Client: Which surface does my nanobody cover on its target, an ABC transporter protein from Pseudomonadota, possibly just one domain of it?

The target sequence is: MRAARRAAVAWLAAASLLGGCAAAGSPAASRDPLEPLNRAVFEFNDTVDRAVLEPVARRYHDYLPENLRMVIGNVFGNLADLWTAANQLLQGKPAEAASDLSRFVLNSTLGFAGLADIATPAGFEKHHEDFGQTLGRWGLPAGPYLVLPLLGPSSLRDAPGRFVDYQGDLVLAIDSAGQRNNALVLRTIDERAQLLRAQRLVEGAALDRYSFIRDGYLQRRRNQVYDGNPPEEEAPAYDSEDDPEAPGASGAPAAAPTTVPASVPRTDGNR

The starting binder is: DVQLVESGGGLVQPGGSLRLSCAASESIFRKNPLAWYRQGPGEQRELVAVIYDDGTGVYADSVKGRFTISRDNAKNMVYLLMSNLRPEDTAVYYCNRDAYDPWGQGTQVTVSS

Backbone model:
């Protein structure tokens, strides 16, 4: 019982110390210094997925009507909005936190306990925030890429952040072990089923699936941490040497004299 | 029936730029990742870039830093801004949500040295 909690605390302590070292790490090796290990774990995860999770998720996708799958996704998405709001606030984004909380309230009441998503049409954009993003916003770099057994792509920052996310997971807070486990299985199946189309995008076309997924994960996480506006990093250093200032870069937004966009017209390029 | 229409291809000089467009029906566009592929003469179709519904773009190594994928959810449009084009980028470019769905006509991009 309490061994898992002590293990989680020990992991958070170790990750904090390792995170500091990773922040000072070498630029050339910072992305995937553990590639041989990560490839082995990736192959294990892929084998388990093809043997079990993907066939189940395909049956779920094929048996249930799209409308029912959408309702299931809306319910779990609604539960996730609370933790997203908490992470928005921890990141110093109270307006976005209020928006995400408003999503939860609207969808829980007028959306019939989360069955319908009425907040998005009402102008409350859905966000996905987790503690790994919060740590990144606080200045912790991702560090080395890690593939976690059965959990998939992660990083030195994001892996311990996942343990914190478990504390805000309302499905894990369900008292009945039977109802909790059924809800977790359903959520896992639904989430995997949502990826079936993305899987088909790369089948028959991808060169090295491991590298494509790794690069995609790291790019998506960096984009998520900076809400679509990542600063330049060592990986894009070659682009910055070849990116002279364009004559037309000072268009209409130049009339916005804020300290960030007007004095640095290279902001907001990644939306 | 899959309704994806590619456009914007043409003939450009090396180092030039082009912007490809992909118009998709609402049912295809909604909550789906979309991708650009290309197929050169006598070659297999290869993945160029993927754009997720949150706007995150992921790129093949051969085009990273030169191509930018984007989407406009209001217009159901996906774009591929190609810059610093090279002769090896010459291909027919396709947009699709699923490698198993029917392919459109594609749009020819030719980079002539």
């Amino acid at each position: 019982m309490r061994a898992a909690r002590r293990a989680a605390v020990a992991w958070l302590a170790a990750a904090s110390l390792l995170g500091g070292c990773a922040a000072a790490g070498s630029p050339a090796a910072s992305r995937d210094p553990l590639e041989p290990l990560n490839r082995a774990v990736f192959e294990f995860n892929d084998t388990v997925d093809r043997a079990v999770l993907e066939p189940v998720a395909r049956r779920y996708h094929d048996y249930l009507p799209e409308n029912l799958r959408m309702v299931i996704g809306n319910v779990f998405g609604n539960l996730a909005d609370l933790w997203t709001a908490a992470n928005q606030l921890l990141q110093g984004k109270p307006a976005e936190a209020a928006s995400d909380l408003s999503r939860f309230v609207l969808n829980s009441t007028l959306g019939f306990a989360g069955l319908a998503d009425i907040a998005t049409p009402a102008g409350f954009e859905k966000h996905h925030e987790d503690f790994g993003q919060t740590l990144g916003r606080w200045g912790l770099p991702a560090g080395p890429y890690l593939v976690l057994p059965l959990l998939g792509p992660s990083s030195l920052r994001d892996a311990p952040g996942r343990f914190v996310d478990y504390q805000g997971d309302l499905v894990l807070a369900i008292d009945s072990a039977g109802q909790r486990n059924n809800a977790l299985v359903l959520r896992t199946i639904d989430e995997r089923a949502q990826l079936l189309r993305a899987q088909r995008l790369v089948e028959g076309a991808a060169l090295d699936r491991y590298s494509f997924i790794r690069d995609g994960y790291l790019q998506r996480r960096r984009n998520q941490v900076y809400d679509g506006n990542p600063p330049e990093e060592e990986a894009p250093a070659y682009d910055s040497e070849d990116d002279p200032e364009a004559p037309g870069a000072s268009g209409a937004p130049a009339a916005a004299p804020t300290t960030v966009p007007a004095s640095v017209p290279r902001t907001d390029g990644n939306r | 029936d899959v309704q994806l229409v590619e456009s914007g291809g043409g003939l450009v000089q090396p180092g030039g730029s082009l912007r490809l467009s992909c118009a998709a029906s609402e049912s295809i566009f909604r909550k789906n990742p979309l991708a650009w592929y290309r197929q050169g003469p006598g070659e297999q179709r290869e993945l160029v870039a993927v754009i997720y519904d949150d706007g995150t773009g992921v790129y093949a190594d051969s085009v990273k830093g030169r191509f930018t994928i984007s989407r406009d959810n209001a217009k159901n449009m996906v774009y591929l801004l190609m810059s610093n084009l090279r002769p090896e980028d010459t291909a027919v470019y396709y947009c699709n949500r699923d490698a198993y769905d029917p392919w459109g006509q594609g749009t020819q991009v030719t980079v002539s040295s």

Consultant: It covers two helical stretches and their connecting loop. The target offers a hydrophobic patch around L201, A205 and F212, flanked by R197, R200 and R220. Numbering is sequential along each chain, not an antibody scheme. All structures and outcomes here are computed, not measured. Each variant is compared with the reference, the best design so far.

Client: How would you categorise Y100->F in the binder's CDR3?

Consultant: Affinity-neutral, by prediction. Y100 rests against the target's R200, while F100 meets E203 and G204 in a shifted pose. The hydroxyl seems dispensable, and the starting design stays the reference.

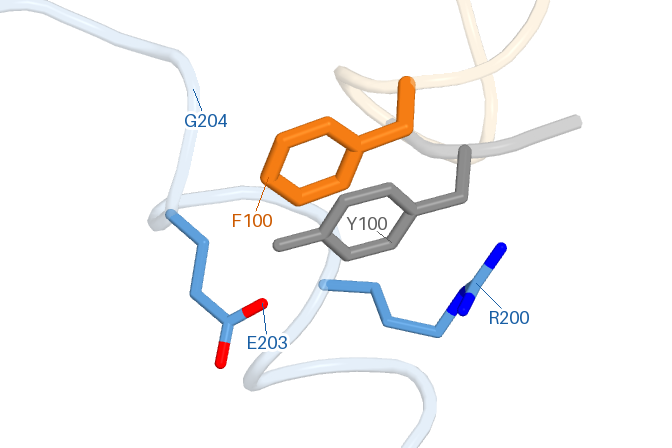
Y100->F with target R200, E203 and G204; close-ups show the old side chain gray, the new one orange and target residues blue. Each close-up shows one of several predicted models, with close polar atoms joined by dashes; some don't hold up in repeat predictions, and the text doesn't count them.

Client: Which way does Y100->Q move affinity?

Consultant: Neither way, in the prediction. Glutamine lies against the target's R200 as tyrosine does, so the ring appears unnecessary too. Y100 stays.

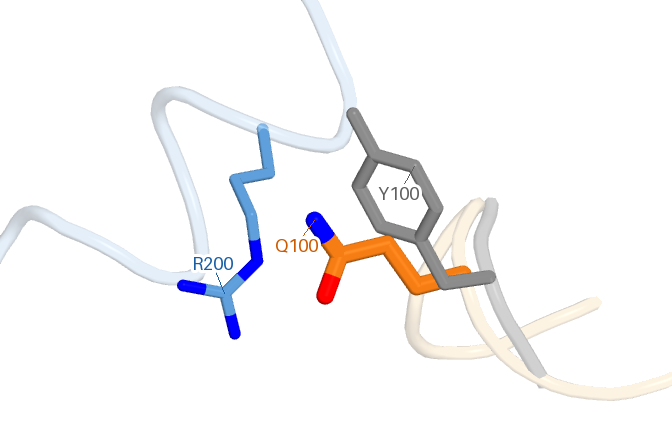
Y100->Q with target R200, the old binder overlaid on the new pose.

Client: With D98->R in CDR3, is the complex more or less stable?

Consultant: Less stable, as modelled. D98 forms a salt bridge with the target's R200, whereas the variant yields no reliable pose. Replacing that attraction with repulsion is a plausible cause. D98 stays.

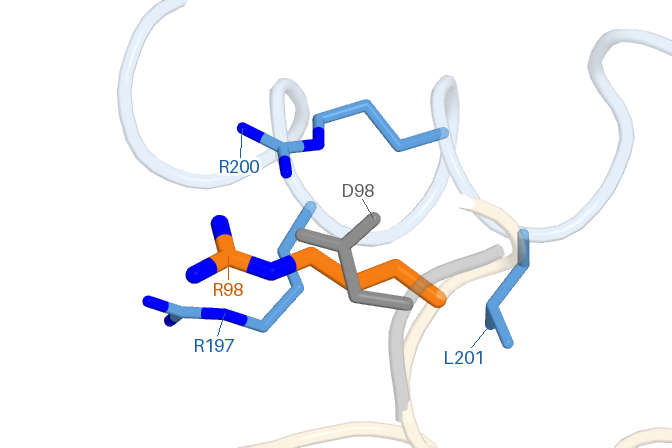
D98->R with target R197, R200 and L201, the variant overlaid on the earlier pose.

Client: Does R97->D, next door, favour binding?

Consultant: It is predicted to favour it. The binder's R97 presses against the target's R197, positive against positive. Aspartate turns that encounter into a salt bridge, which probably explains the gain. This variant becomes the reference.

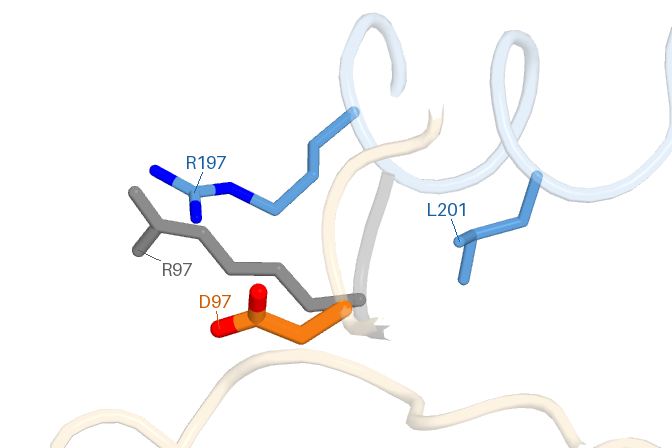
R97->D with target R197 and L201, the old binder overlaid on the new pose.

Client: Is V50->M in CDR2 likely to make the binder stickier?

Consultant: Yes, stickier by prediction. Valine touches only the target's F212, while the longer, flexible methionine also reaches L201 and V202, apparently filling the hydrophobic patch better. M50 joins D97 in the reference.

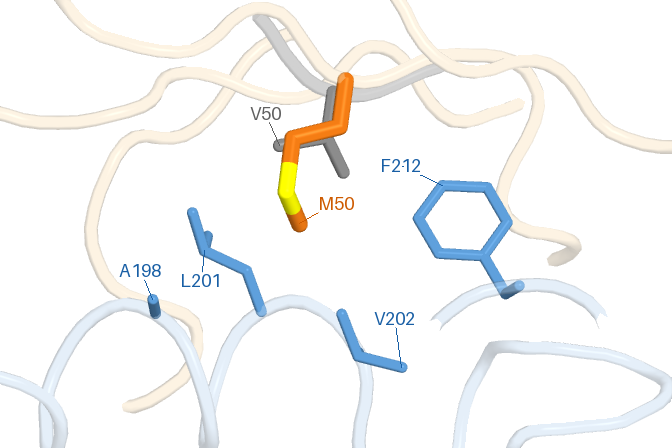
V50->M with target A198, L201, V202 and F212.

Client: What category does A35->F in CDR1 fall into?

Consultant: Affinity-reducing, as computed. Alanine sits against the target's L201, and phenylalanine adds A198 and V202. But the pose moves: the binder's P33 and M50 lose L201, and its L47 loses a backbone hydrogen bond with A205. The ring seems to crowd its neighbours out, so A35 stays.

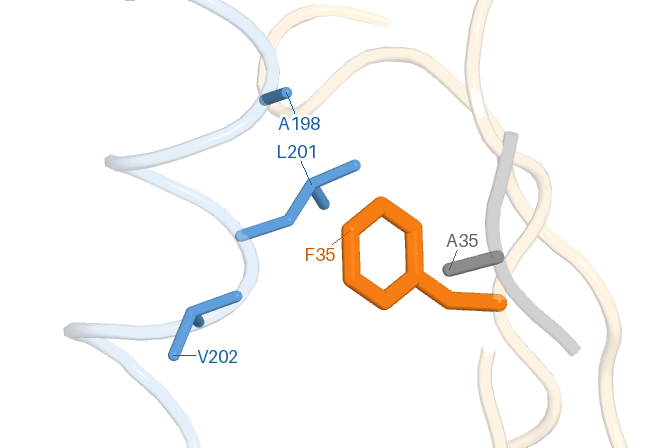
A35->F with target A198, L201 and V202.

Client: In which direction does Y52->R in CDR2 shift affinity?

Consultant: Sharply downward, the prediction says. Tyrosine lies against the target's R220. Arginine brings a like charge near it and touches L195 instead. The binder's L47 loses its hold on A205 and A206, and its A99 leaves R200. Repulsion may be dislodging the wider interface. The reference is unchanged.

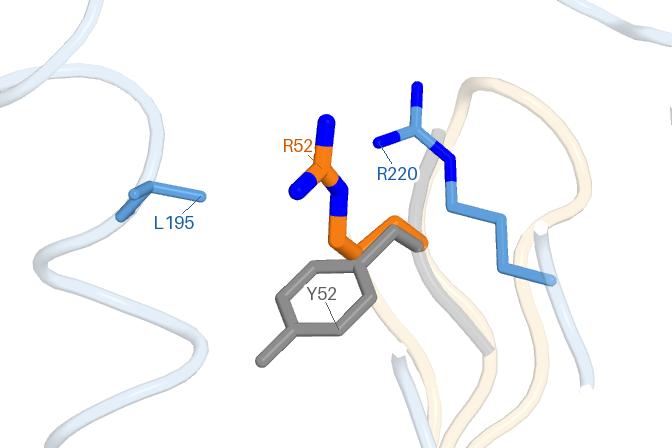
Y52->R with target L195 and R220, the old binder overlaid on the new pose.

Client: How stable is the complex with both D54->G and Y59->G in CDR2?

Consultant: Less stable, in the model. D54 makes a salt bridge with the target's R220 and a hydrogen bond with N223, while G54 makes no lasting contact. Position 59 only grazes F212 either way. Losing the aspartate is the likelier cause, though the substitutions are not separated and both glycines could loosen the backbone. Neither is kept.

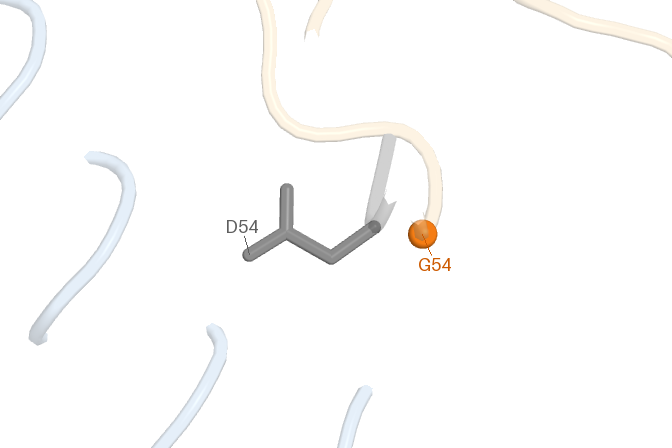
D54->G, the old binder overlaid on the new pose, with no target residue close enough to draw.

Client: Do M50->V and T56->H together favour or disfavour binding?

Consultant: They are predicted to disfavour it strongly. Valine gives up the target's L201 and V202, while histidine, in CDR2, touches Q219 and R220 as threonine does. The binder's D54 also loses its salt bridge, and its L47 slips off A205 and A206. Undoing the earlier gain at position 50 probably contributes, but histidine's share is unknown. Neither is kept.

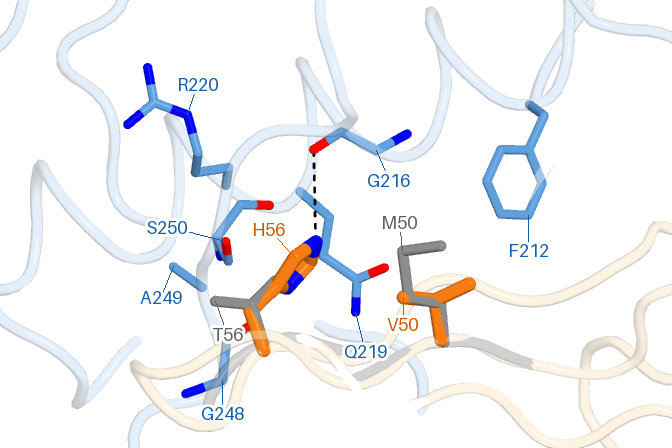
M50->V and T56->H with target residues including F212, Q219 and R220, the old binder overlaid on the new pose.

Client: Would N32->E in CDR1, together with Y52->L, make the binder stickier?

Consultant: Yes, that is the expectation. Position 32 still lies against the target's R197, and position 52 against R220. The pose shifts and the binder's P33 leaves L201, so the contacts neither explain the gain nor show which substitution supplies it. Both enter the reference.

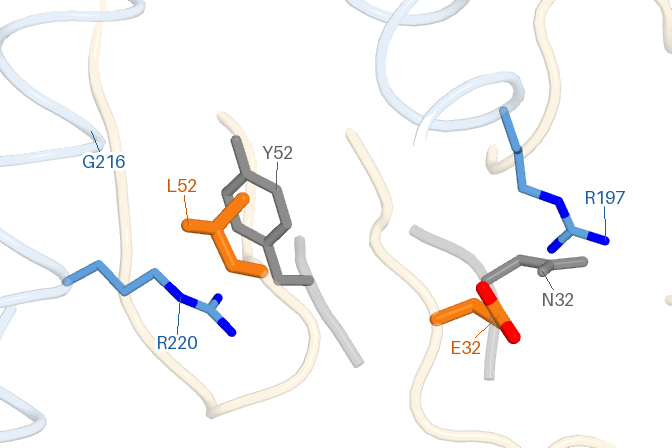
N32->E and Y52->L with target R197, G216 and R220.

Client: How do you classify reverting E32->N alone?

Consultant: As predicted to be affinity-neutral. Both residues touch the target's R197 without a salt bridge. The charge seems to add little, which points to L52 as the source of the pair's gain. The reference keeps E32.

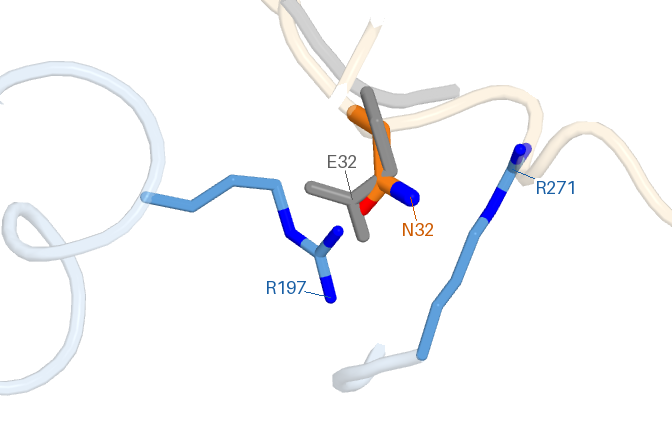
E32->N with target R197 and R271.

Client: Where does affinity go with D54->V and Y59->H?

Consultant: Downward, as modelled. Valine loses the aspartate's links to the target's R220 and N223, and the binder's D53 loses its own salt bridge with R220. Histidine, like tyrosine, merely brushes F212. This again suggests that D54 matters, although position 59 changes alongside it both times. The reference stands.

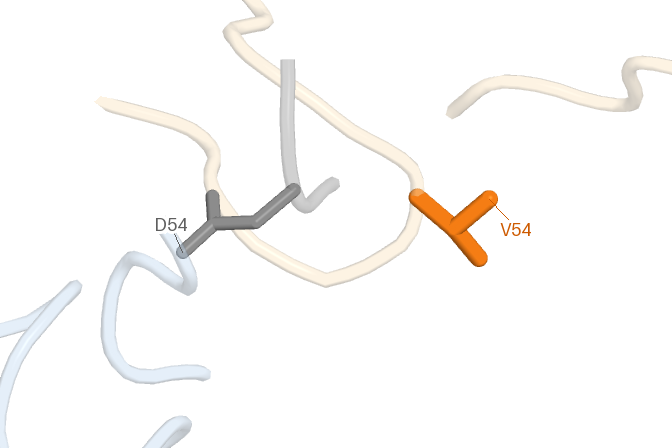
D54->V, the old binder overlaid on the new pose, with no target residue close enough to draw.

Client: Does G57->R in CDR2 leave the complex more or less stable?

Consultant: Less stable, by prediction. Either residue scarcely reaches the target's Q219, so contacts offer no explanation. The loop may need glycine's flexibility, or dislike another positive charge. G57 stays.

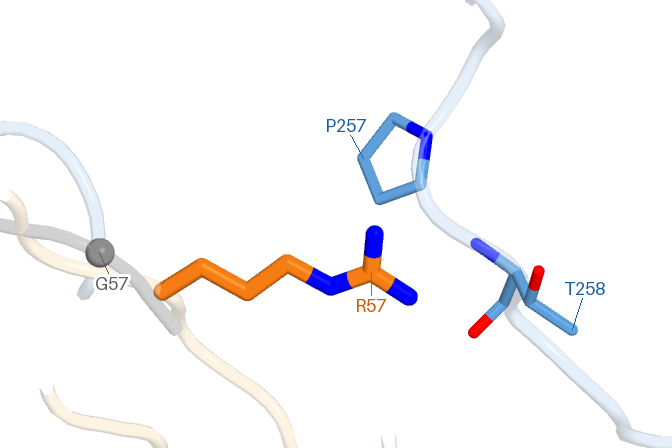
G57->R with target P257 and T258.

Client: Is reverting L52->Y alone favourable for binding?

Consultant: It is predicted to be unfavourable. Both side chains rest on the target's R220, but the result supports leucine as the useful half of the earlier pair. Its smaller size may fit better, though the contacts do not show why. L52 stays.

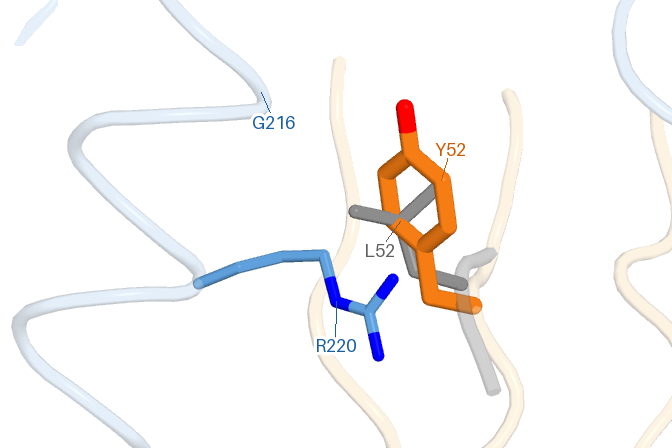
L52->Y with target G216 and R220, the old binder overlaid on the new pose.

Client: Which design comes out best overall?

Consultant: The one carrying N32->E, V50->M, Y52->L and R97->D. It is predicted to bind far better than the start, with a confidently modelled interface.

Its sequence is: DVQLVESGGGLVQPGGSLRLSCAASESIFRKEPLAWYRQGPGEQRELVAMILDDGTGVYADSVKGRFTISRDNAKNMVYLLMSNLRPEDTAVYYCNDDAYDPWGQGTQVTVSS

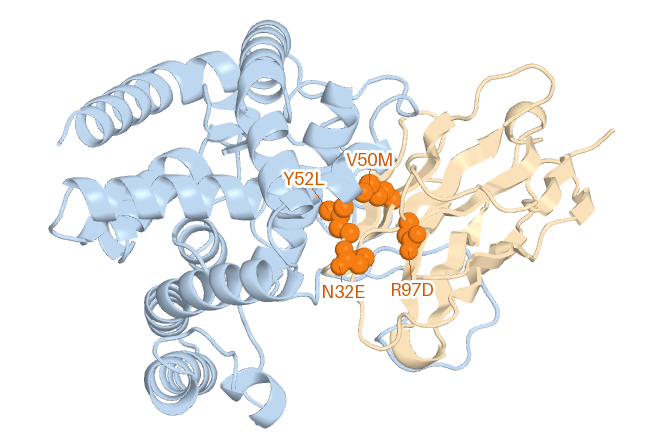
The whole final complex, target pale blue and binder pale orange, with side chains that differ from the start as orange spheres.

Client: So what does this target want from a binder?

Consultant: The predictions favour acidic side chains facing its arginines: the binder's D97 for R197, D98 for R200, and probably D53 and D54 for R220. Over the hydrophobic patch they favour a flexible methionine at binder position 50 and a small alanine at 35. Framework residues Y37 and L47, never varied here, add packing and hydrogen bonds to the target's backbone. Leucine is preferred to tyrosine at binder position 52, while 32 and 100 tolerate the alternatives tried. The predictions argue against arginine at 52, 57, 97 or 98, a bulky ring at 35, and combinations that remove D54 or M50.